Reading a nanobody interface on a bacterial response regulator

The target is a two-component response regulator from Sandaracinus amylolyticus, or possibly one domain of it: MARLLVAEDYDDFRELLADYLRARGHDVIEARNGAEAVEAARLEHPDAIVMDLMMPVRDGASATRELKSSSATRGIPVVAVTAAAPRGVPAQEICPGCDALVAKPVDFGTLLGTLASLLRS

The starting binder is a nanobody: QVQLVESGGGLVQAGGSLRLSCAASGFIFKIDILYWYRQAPGKEREWVAAIIIGDGFTRYADSVKGRFTISRDNAKNTVYLQMNSLKPEDTAVYYCNVEEWTSSDGRVKYWGQGTQVTVSA

The site spans a helical face, where the target's nonpolar F13, L16, Y20 and F108 lie among acidic D12, E15 and D19, and neighboring strands and loops bearing E8, D9, Y10, A83, K104 and P105. Numbering runs sequentially along each chain, without an antibody scheme.

All structures and binding effects here are predicted, and none is measured. Each design is made from the template, meaning the best binder so far, and compared with it. Replacements are always in the binder.

Q: Is predicted binding preserved, improved, or reduced following F57->R in CDR2 and E99->V in CDR3?

A: Greatly reduced. In the template, F57 lies against the target's L16, D19, Y20 and A23, while E99 hydrogen bonds to target Y10. Arginine replaces an aromatic face with a flexible charge, and valine's side chain cannot hydrogen bond. Either could matter, but the design has no reliable placement to inspect. We keep the starting template.

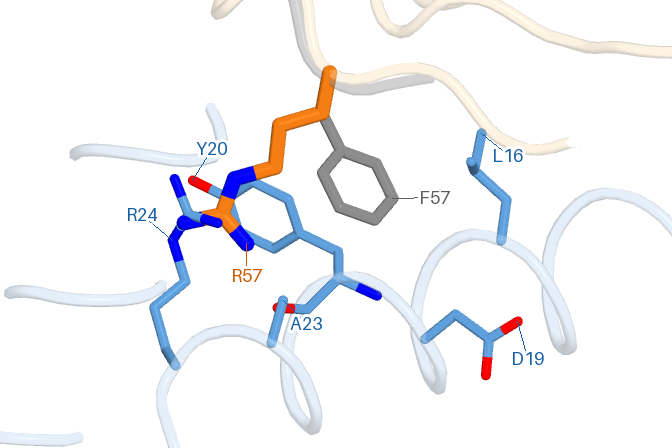
F57->R is overlaid on the template's pose near target L16, D19 and Y20, with the old side chain gray, the new one orange and target residues blue. Only one of the repeated predictions is pictured each time, with dashes for its possible hydrogen bonds; only those that persist from model to model count as bonds in the text.

Q: Is the design with D32->E, D55->N, R107->E and K109->W a predicted upgrade or downgrade?

A: A steep downgrade, with no dependable model of the complex. The template's R107, in CDR3, forms salt bridges with target E8 and D9, so glutamate there would probably be repelled. Asparagine also removes the charge that pairs binder D55 with target R24. The remaining replacements alter residues touching target P105 and Y10, so we cannot assign the blame.

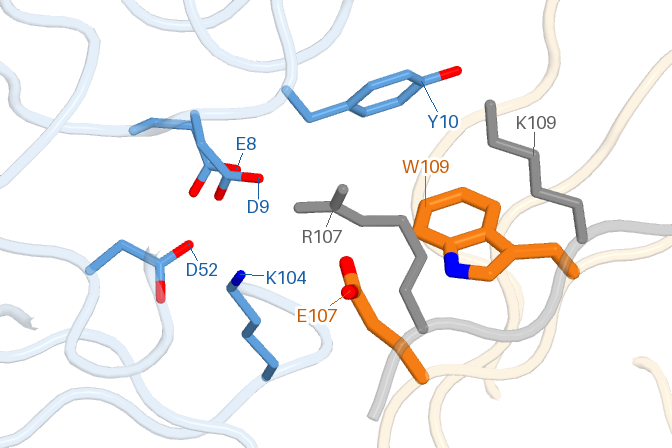
R107->E and K109->W are overlaid on the template's pose near target E8, D9 and Y10.

Q: What is the expected impact of I52->L, E99->Q, W101->F and T102->P on binding strength?

A: It decreases sharply, and the binder's placement becomes uncertain. In the template, I52 of CDR2 meets target L16, Y20 and F108, and W101 of CDR3 meets target A83 and K104. Different branching or a smaller ring may spoil those fits. Glutamine could also alter the bond to target Y10, and proline could reshape CDR3.

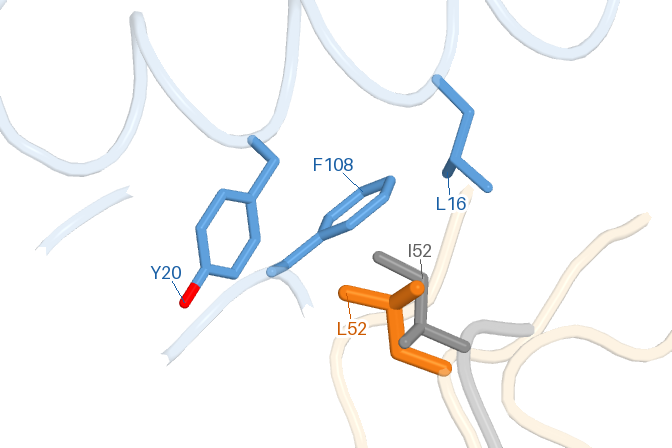
I52->L is shown with target L16, Y20 and F108.

Q: Would D55->H with K109->N be a gain or a loss for modelled binding?

A: A large loss, leaving no trustworthy bound structure. Binder D55, in CDR2, hydrogen bonds to target Y20 and pairs with target R24, a job that a mostly neutral histidine seems ill equipped for. In CDR3, asparagine shortens the side chain resting on target Y10.

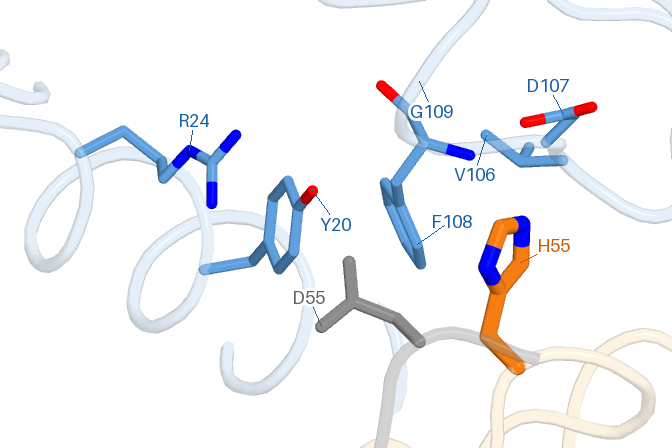
D55->H is shown with target Y20, R24 and F108.

Q: Is computed binding preserved, improved, or reduced following D55->S and R59->H, both in CDR2?

A: Greatly reduced, and no convincing complex emerges. The template's R59 reaches across target L16 to form salt bridges with E15 and D19. Histidine is shorter and usually uncharged, while serine removes the charge facing target R24. Together they plausibly undo the electrostatic match between CDR2 and this helix.

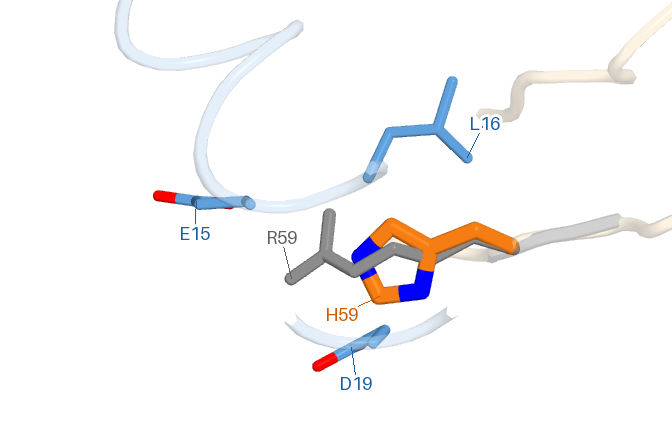
R59->H is shown with target E15, L16 and D19.

Q: For predicted binding, is I31->N with G54->K an upgrade or a downgrade?

A: An upgrade, and this design becomes the template. Neither original residue keeps a steady hold on the target. Now N31 in CDR1 rests on target P105, a contact that binder D32 gives up, and K54 in CDR2 forms a salt bridge with target D107. Reaching an extra acidic partner is an appealing explanation, although the replacements are not tested separately.

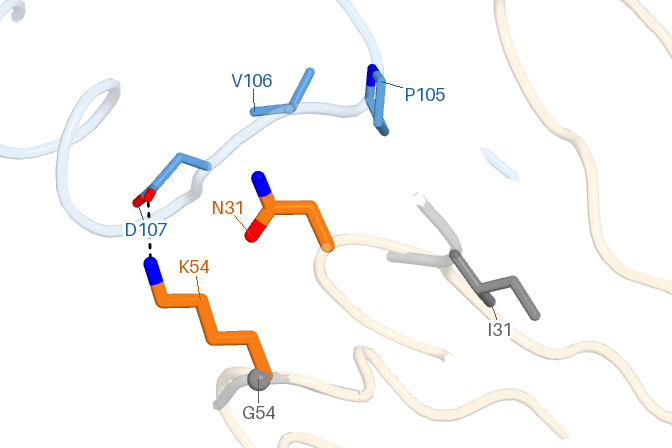
I31->N and G54->K are shown near target P105 and D107, with the old binder overlaid on the new pose.

Q: How do I33->F in CDR1 and S103->G in CDR3 affect expected binding strength?

A: It falls steeply, so neither is kept. Like isoleucine, F33 touches target F13, L16 and F108, and it also reaches P105 and V106. Meanwhile binder N31 leaves target P105, and glycine loses the serine's contact with target P86. The ring may crowd the site, or glycine may loosen CDR3, but the contacts alone do not explain so large a drop.

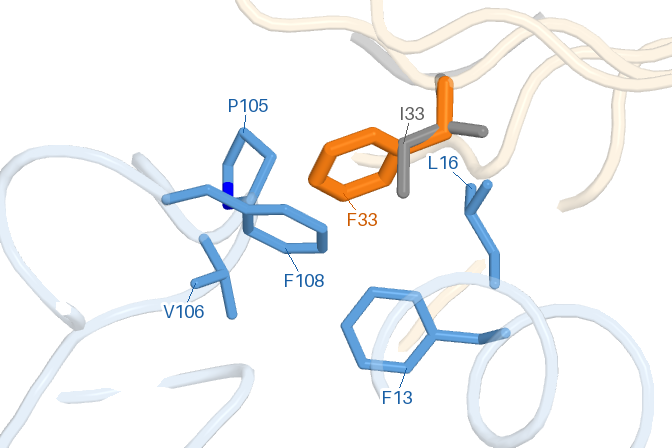
I33->F is shown with target F13, L16, P105, V106 and F108.

Q: Would D32->S, L34->I, I52->V and G106->E be a predicted gain or loss?

A: A gain, and all four join N31 and K54 in the new template. Only V52 touches the target steadily, keeping L16 and F108 while releasing Y20. Elsewhere, binder D105 now lies against target M54 and hydrogen bonds to T82, despite approaching the target's like-charged D52. Binder N31 and F57 ease away from target P105 and A23, respectively. The benefit may come indirectly from a reseated CDR3, and no single replacement can claim it.

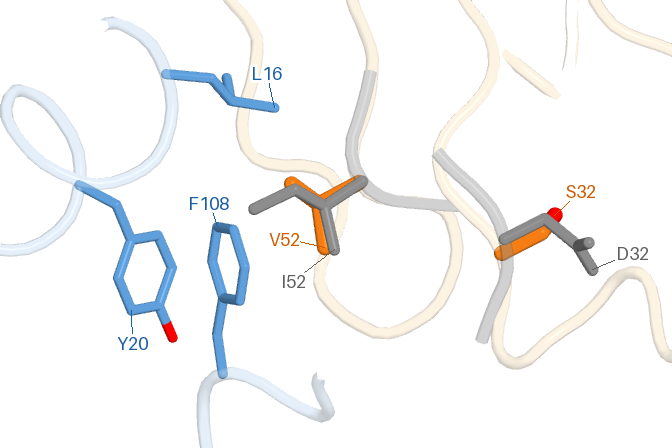
I52->V and D32->S are shown with target L16, Y20 and F108.

Q: Is modelled binding preserved, improved, or reduced following N31->F, F57->L, W101->H and R107->S?

A: Greatly reduced, with no reliable docked arrangement. In this template, R107 pairs with target E8, D9 and D52, which serine cannot do. The design also shrinks the aromatic F57 and W101, which cover the target's helix and its A83, K104 and P105. These changes seem likelier causes than replacing N31, which only grazes target P105.

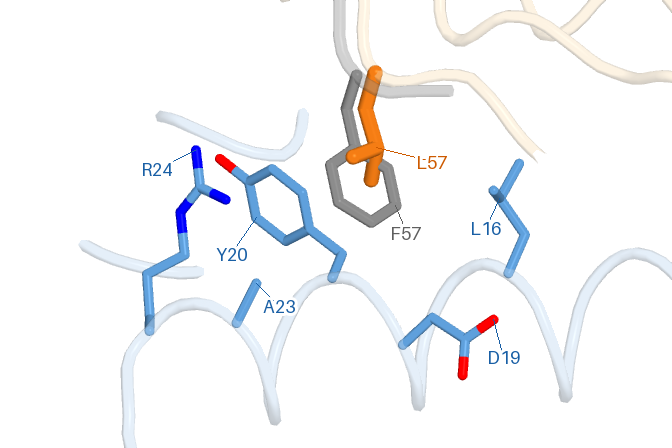
F57->L is shown with target L16, D19 and Y20.

Q: Is I33->L with Y35->V, both in CDR1, a computed upgrade or downgrade?

A: A severe downgrade. L33 keeps target F13 and L16 but misses F108, and the short V35 no longer reaches target D12. Binder A50 and V52 also come away from target L16, suggesting that the disturbance spreads through the nonpolar center of the interface.

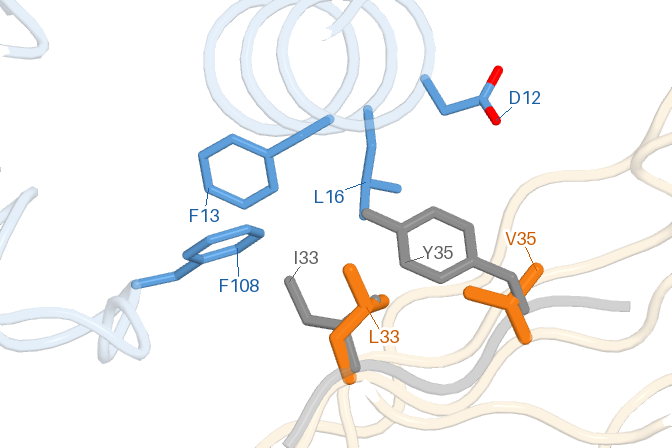
I33->L and Y35->V are shown with target D12, F13, L16 and F108.

Q: What do K30->D in CDR1 and E99->P in CDR3 do to predicted binding strength?

A: It decreases. Binder position 30 has no steady target contact before or after, and E99 only brushes target Y10 in the template. Yet binder R107 loses its salt bridges to target E8, D9 and D52. Proline may bend CDR3 enough to displace that arginine, though a contribution from the charge reversal cannot be excluded.

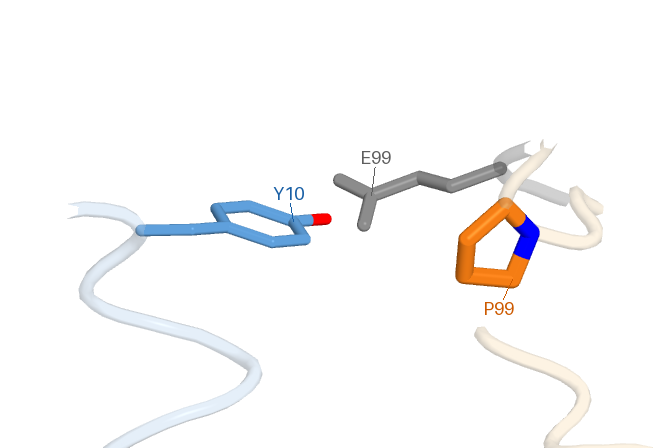
E99->P is shown with target Y10.

Q: Would F57->K with W101->L be a gain or a loss for expected binding?

A: A heavy loss, and the binder cannot be placed with confidence. The template's F57 covers target L16, D19 and Y20, and its W101 covers target A83, K104 and P105. Lysine might look attractive beside an aspartate, but neither new residue offers the broad, flat surface that these patches seem to favor.

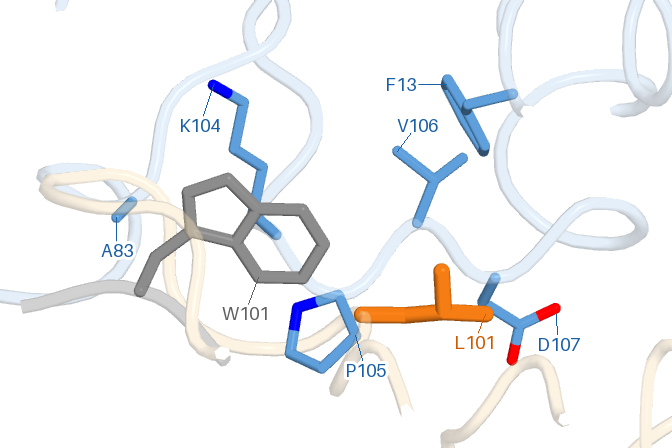
W101->L is overlaid on the template's pose near target A83, K104 and P105.

Q: Is predicted binding preserved, improved, or reduced following F57->M and R59->K?

A: Greatly reduced. M57 still touches target L16, D19 and Y20, and K59 keeps the salt bridge to target D19 but loses the one to E15. Binder A50 leaves target L16, and binder D55 loses its hydrogen bond to target Y20. Conserving nonpolar character and charge is apparently insufficient in CDR2, where the shape of the ring or of arginine's forked tip may matter too.

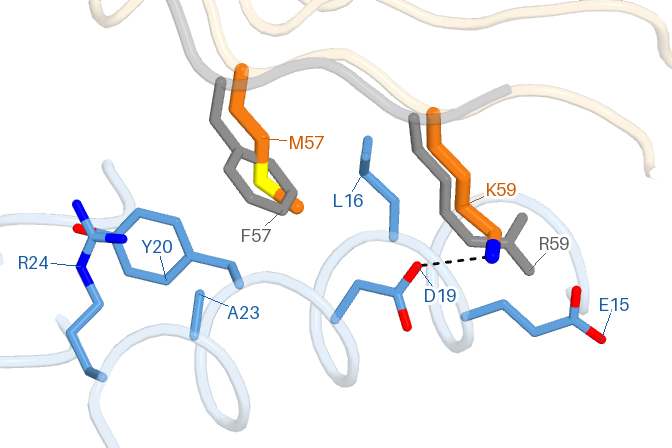
F57->M and R59->K are shown with target E15, L16, D19 and Y20.

Q: Is the design with Y35->K, V52->E, D55->K and S104->T a modelled upgrade or downgrade?

A: A major downgrade, without a credible bound structure. Glutamate would put a charge where binder V52 meets the nonpolar target L16 and F108, which is probably costly. The lysines replace the ring resting on target D12 and the hydrogen bond acceptor for target Y20. Binder S104 only skims target M54, making it a less likely culprit.

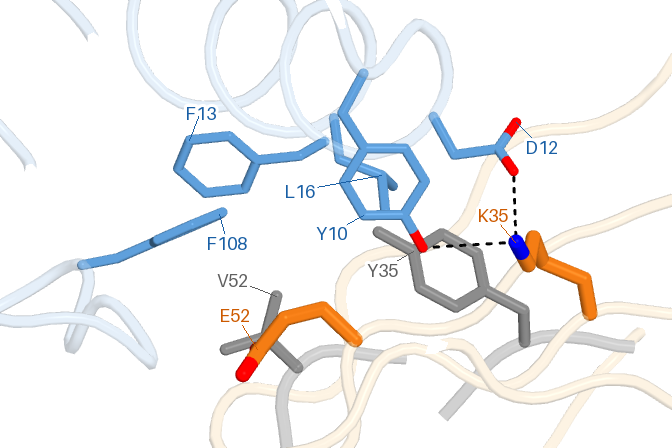
Y35->K and V52->E are shown with target D12, L16 and F108.

Q: What is the impact of I33->L and W101->T on computed binding strength?

A: It decreases sharply. This time L33 retains target F13, L16 and F108. T101 keeps target A83 and K104 but loses P105, and binder D105 loses its hydrogen bonds to target T82 and the A83 backbone. Tryptophan may therefore help brace CDR3, although leucine could share the responsibility.

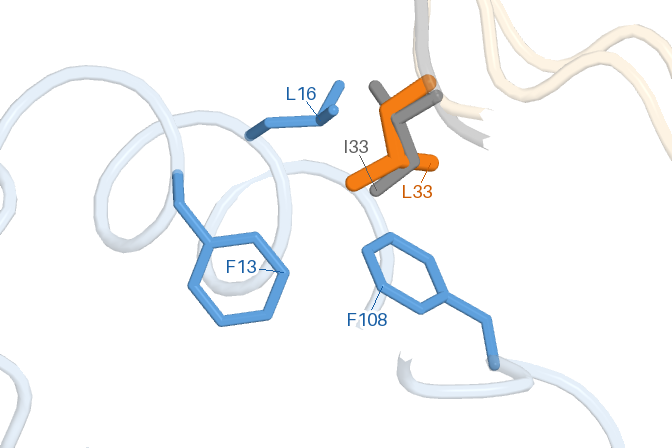
I33->L is shown with target F13, L16 and F108.

Q: Would Y35->D, V52->M, W101->M and R107->L be a predicted gain or loss?

A: A large loss, and the binding geometry is left unresolved. Judging from the template, aspartate would face the like-charged target D12, and leucine could not pair with target E8, D9 and D52. The flexible methionines replace a compact valine against target L16 and a rigid ring against target K104. Any of these could contribute.

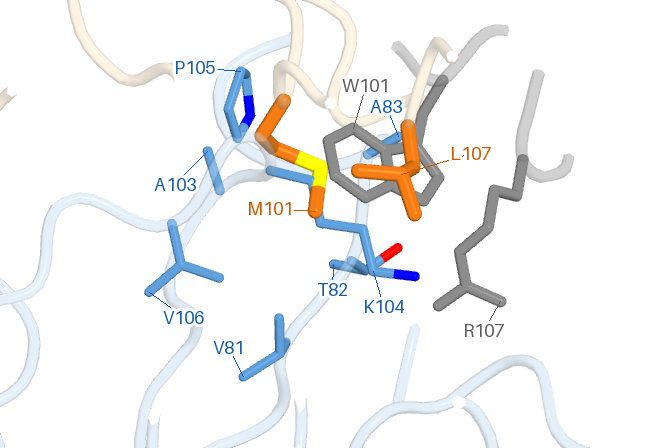
R107->L and W101->M are overlaid on the template's pose near target A83, K104 and P105.

Q: Is expected binding preserved, improved, or reduced following V52->W and D105->Q?

A: Greatly reduced, so the template stands. W52 touches target D107 and F108 but leaves L16, perhaps because it is too bulky for valine's place. Q105 hydrogen bonds to the backbone of target A83 and A84, but gives up the aspartate's bond to target T82, contact with M54 and salt bridge with K104. Either replacement could account for the drop.

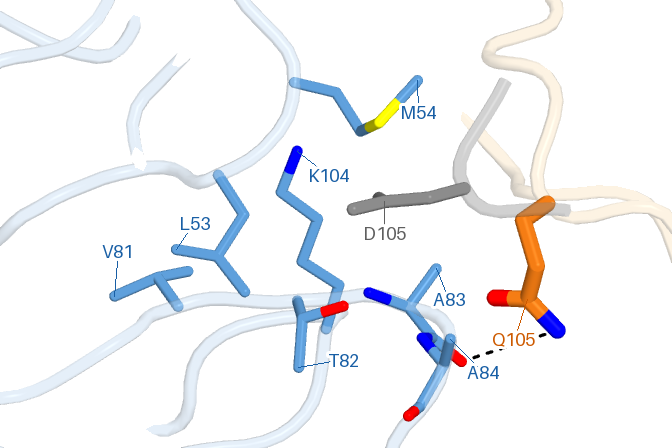
D105->Q is shown with target M54, T82, A83, A84 and K104.

The best design overall carries I31->N, D32->S, L34->I, I52->V, G54->K and G106->E. Its interface is confidently modelled, and it is predicted to bind far better than the starting nanobody.

Its sequence is: QVQLVESGGGLVQAGGSLRLSCAASGFIFKNSIIYWYRQAPGKEREWVAAIVIKDGFTRYADSVKGRFTISRDNAKNTVYLQMNSLKPEDTAVYYCNVEEWTSSDERVKYWGQGTQVTVSA

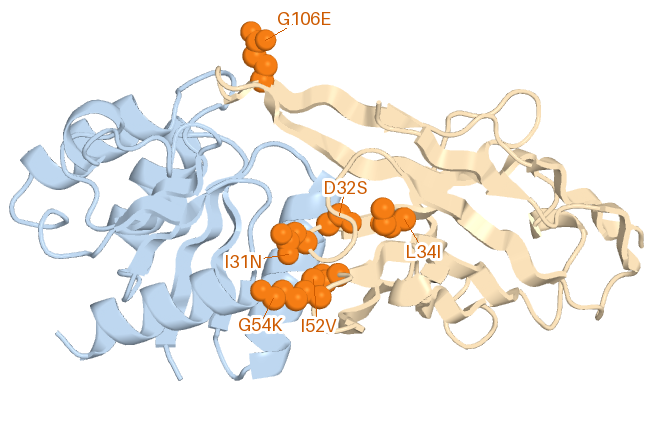
The whole final complex shows the target in pale blue and the binder in pale orange, with side chains that differ from the start as orange spheres.

So what does this target want from a binder? Over the target's F13, L16 and F108, the predictions favor compact nonpolar side chains, namely the binder's I33, A50 and a beta-branched residue at 52. Around these they favor aromatics, with binder Y35, Y37 and W47 at target D12, F57 along the target's helix, and W101 against target A83, K104 and P105.

They also favor positive charges opposite the target's acids: binder R59 for target E15 and D19, binder R107 for target E8, D9 and D52, and binder K54 for target D107. The binder's aspartates complete the pattern, with D55 bonding to target Y20 and D105 engaging target T82, A83 and K104.

The predictions disfavor designs that strip the rings from binder positions 35, 57 or 101, remove those matched charges, add bulk at 33 or 52, put a charge at 52, or introduce proline at 99 or 102. Even conservative replacements at the main contacts can fare poorly. Because every design changes several residues, these preferences remain inferences, but both predicted improvements leave the main contacts largely intact and mostly alter residues at their edges.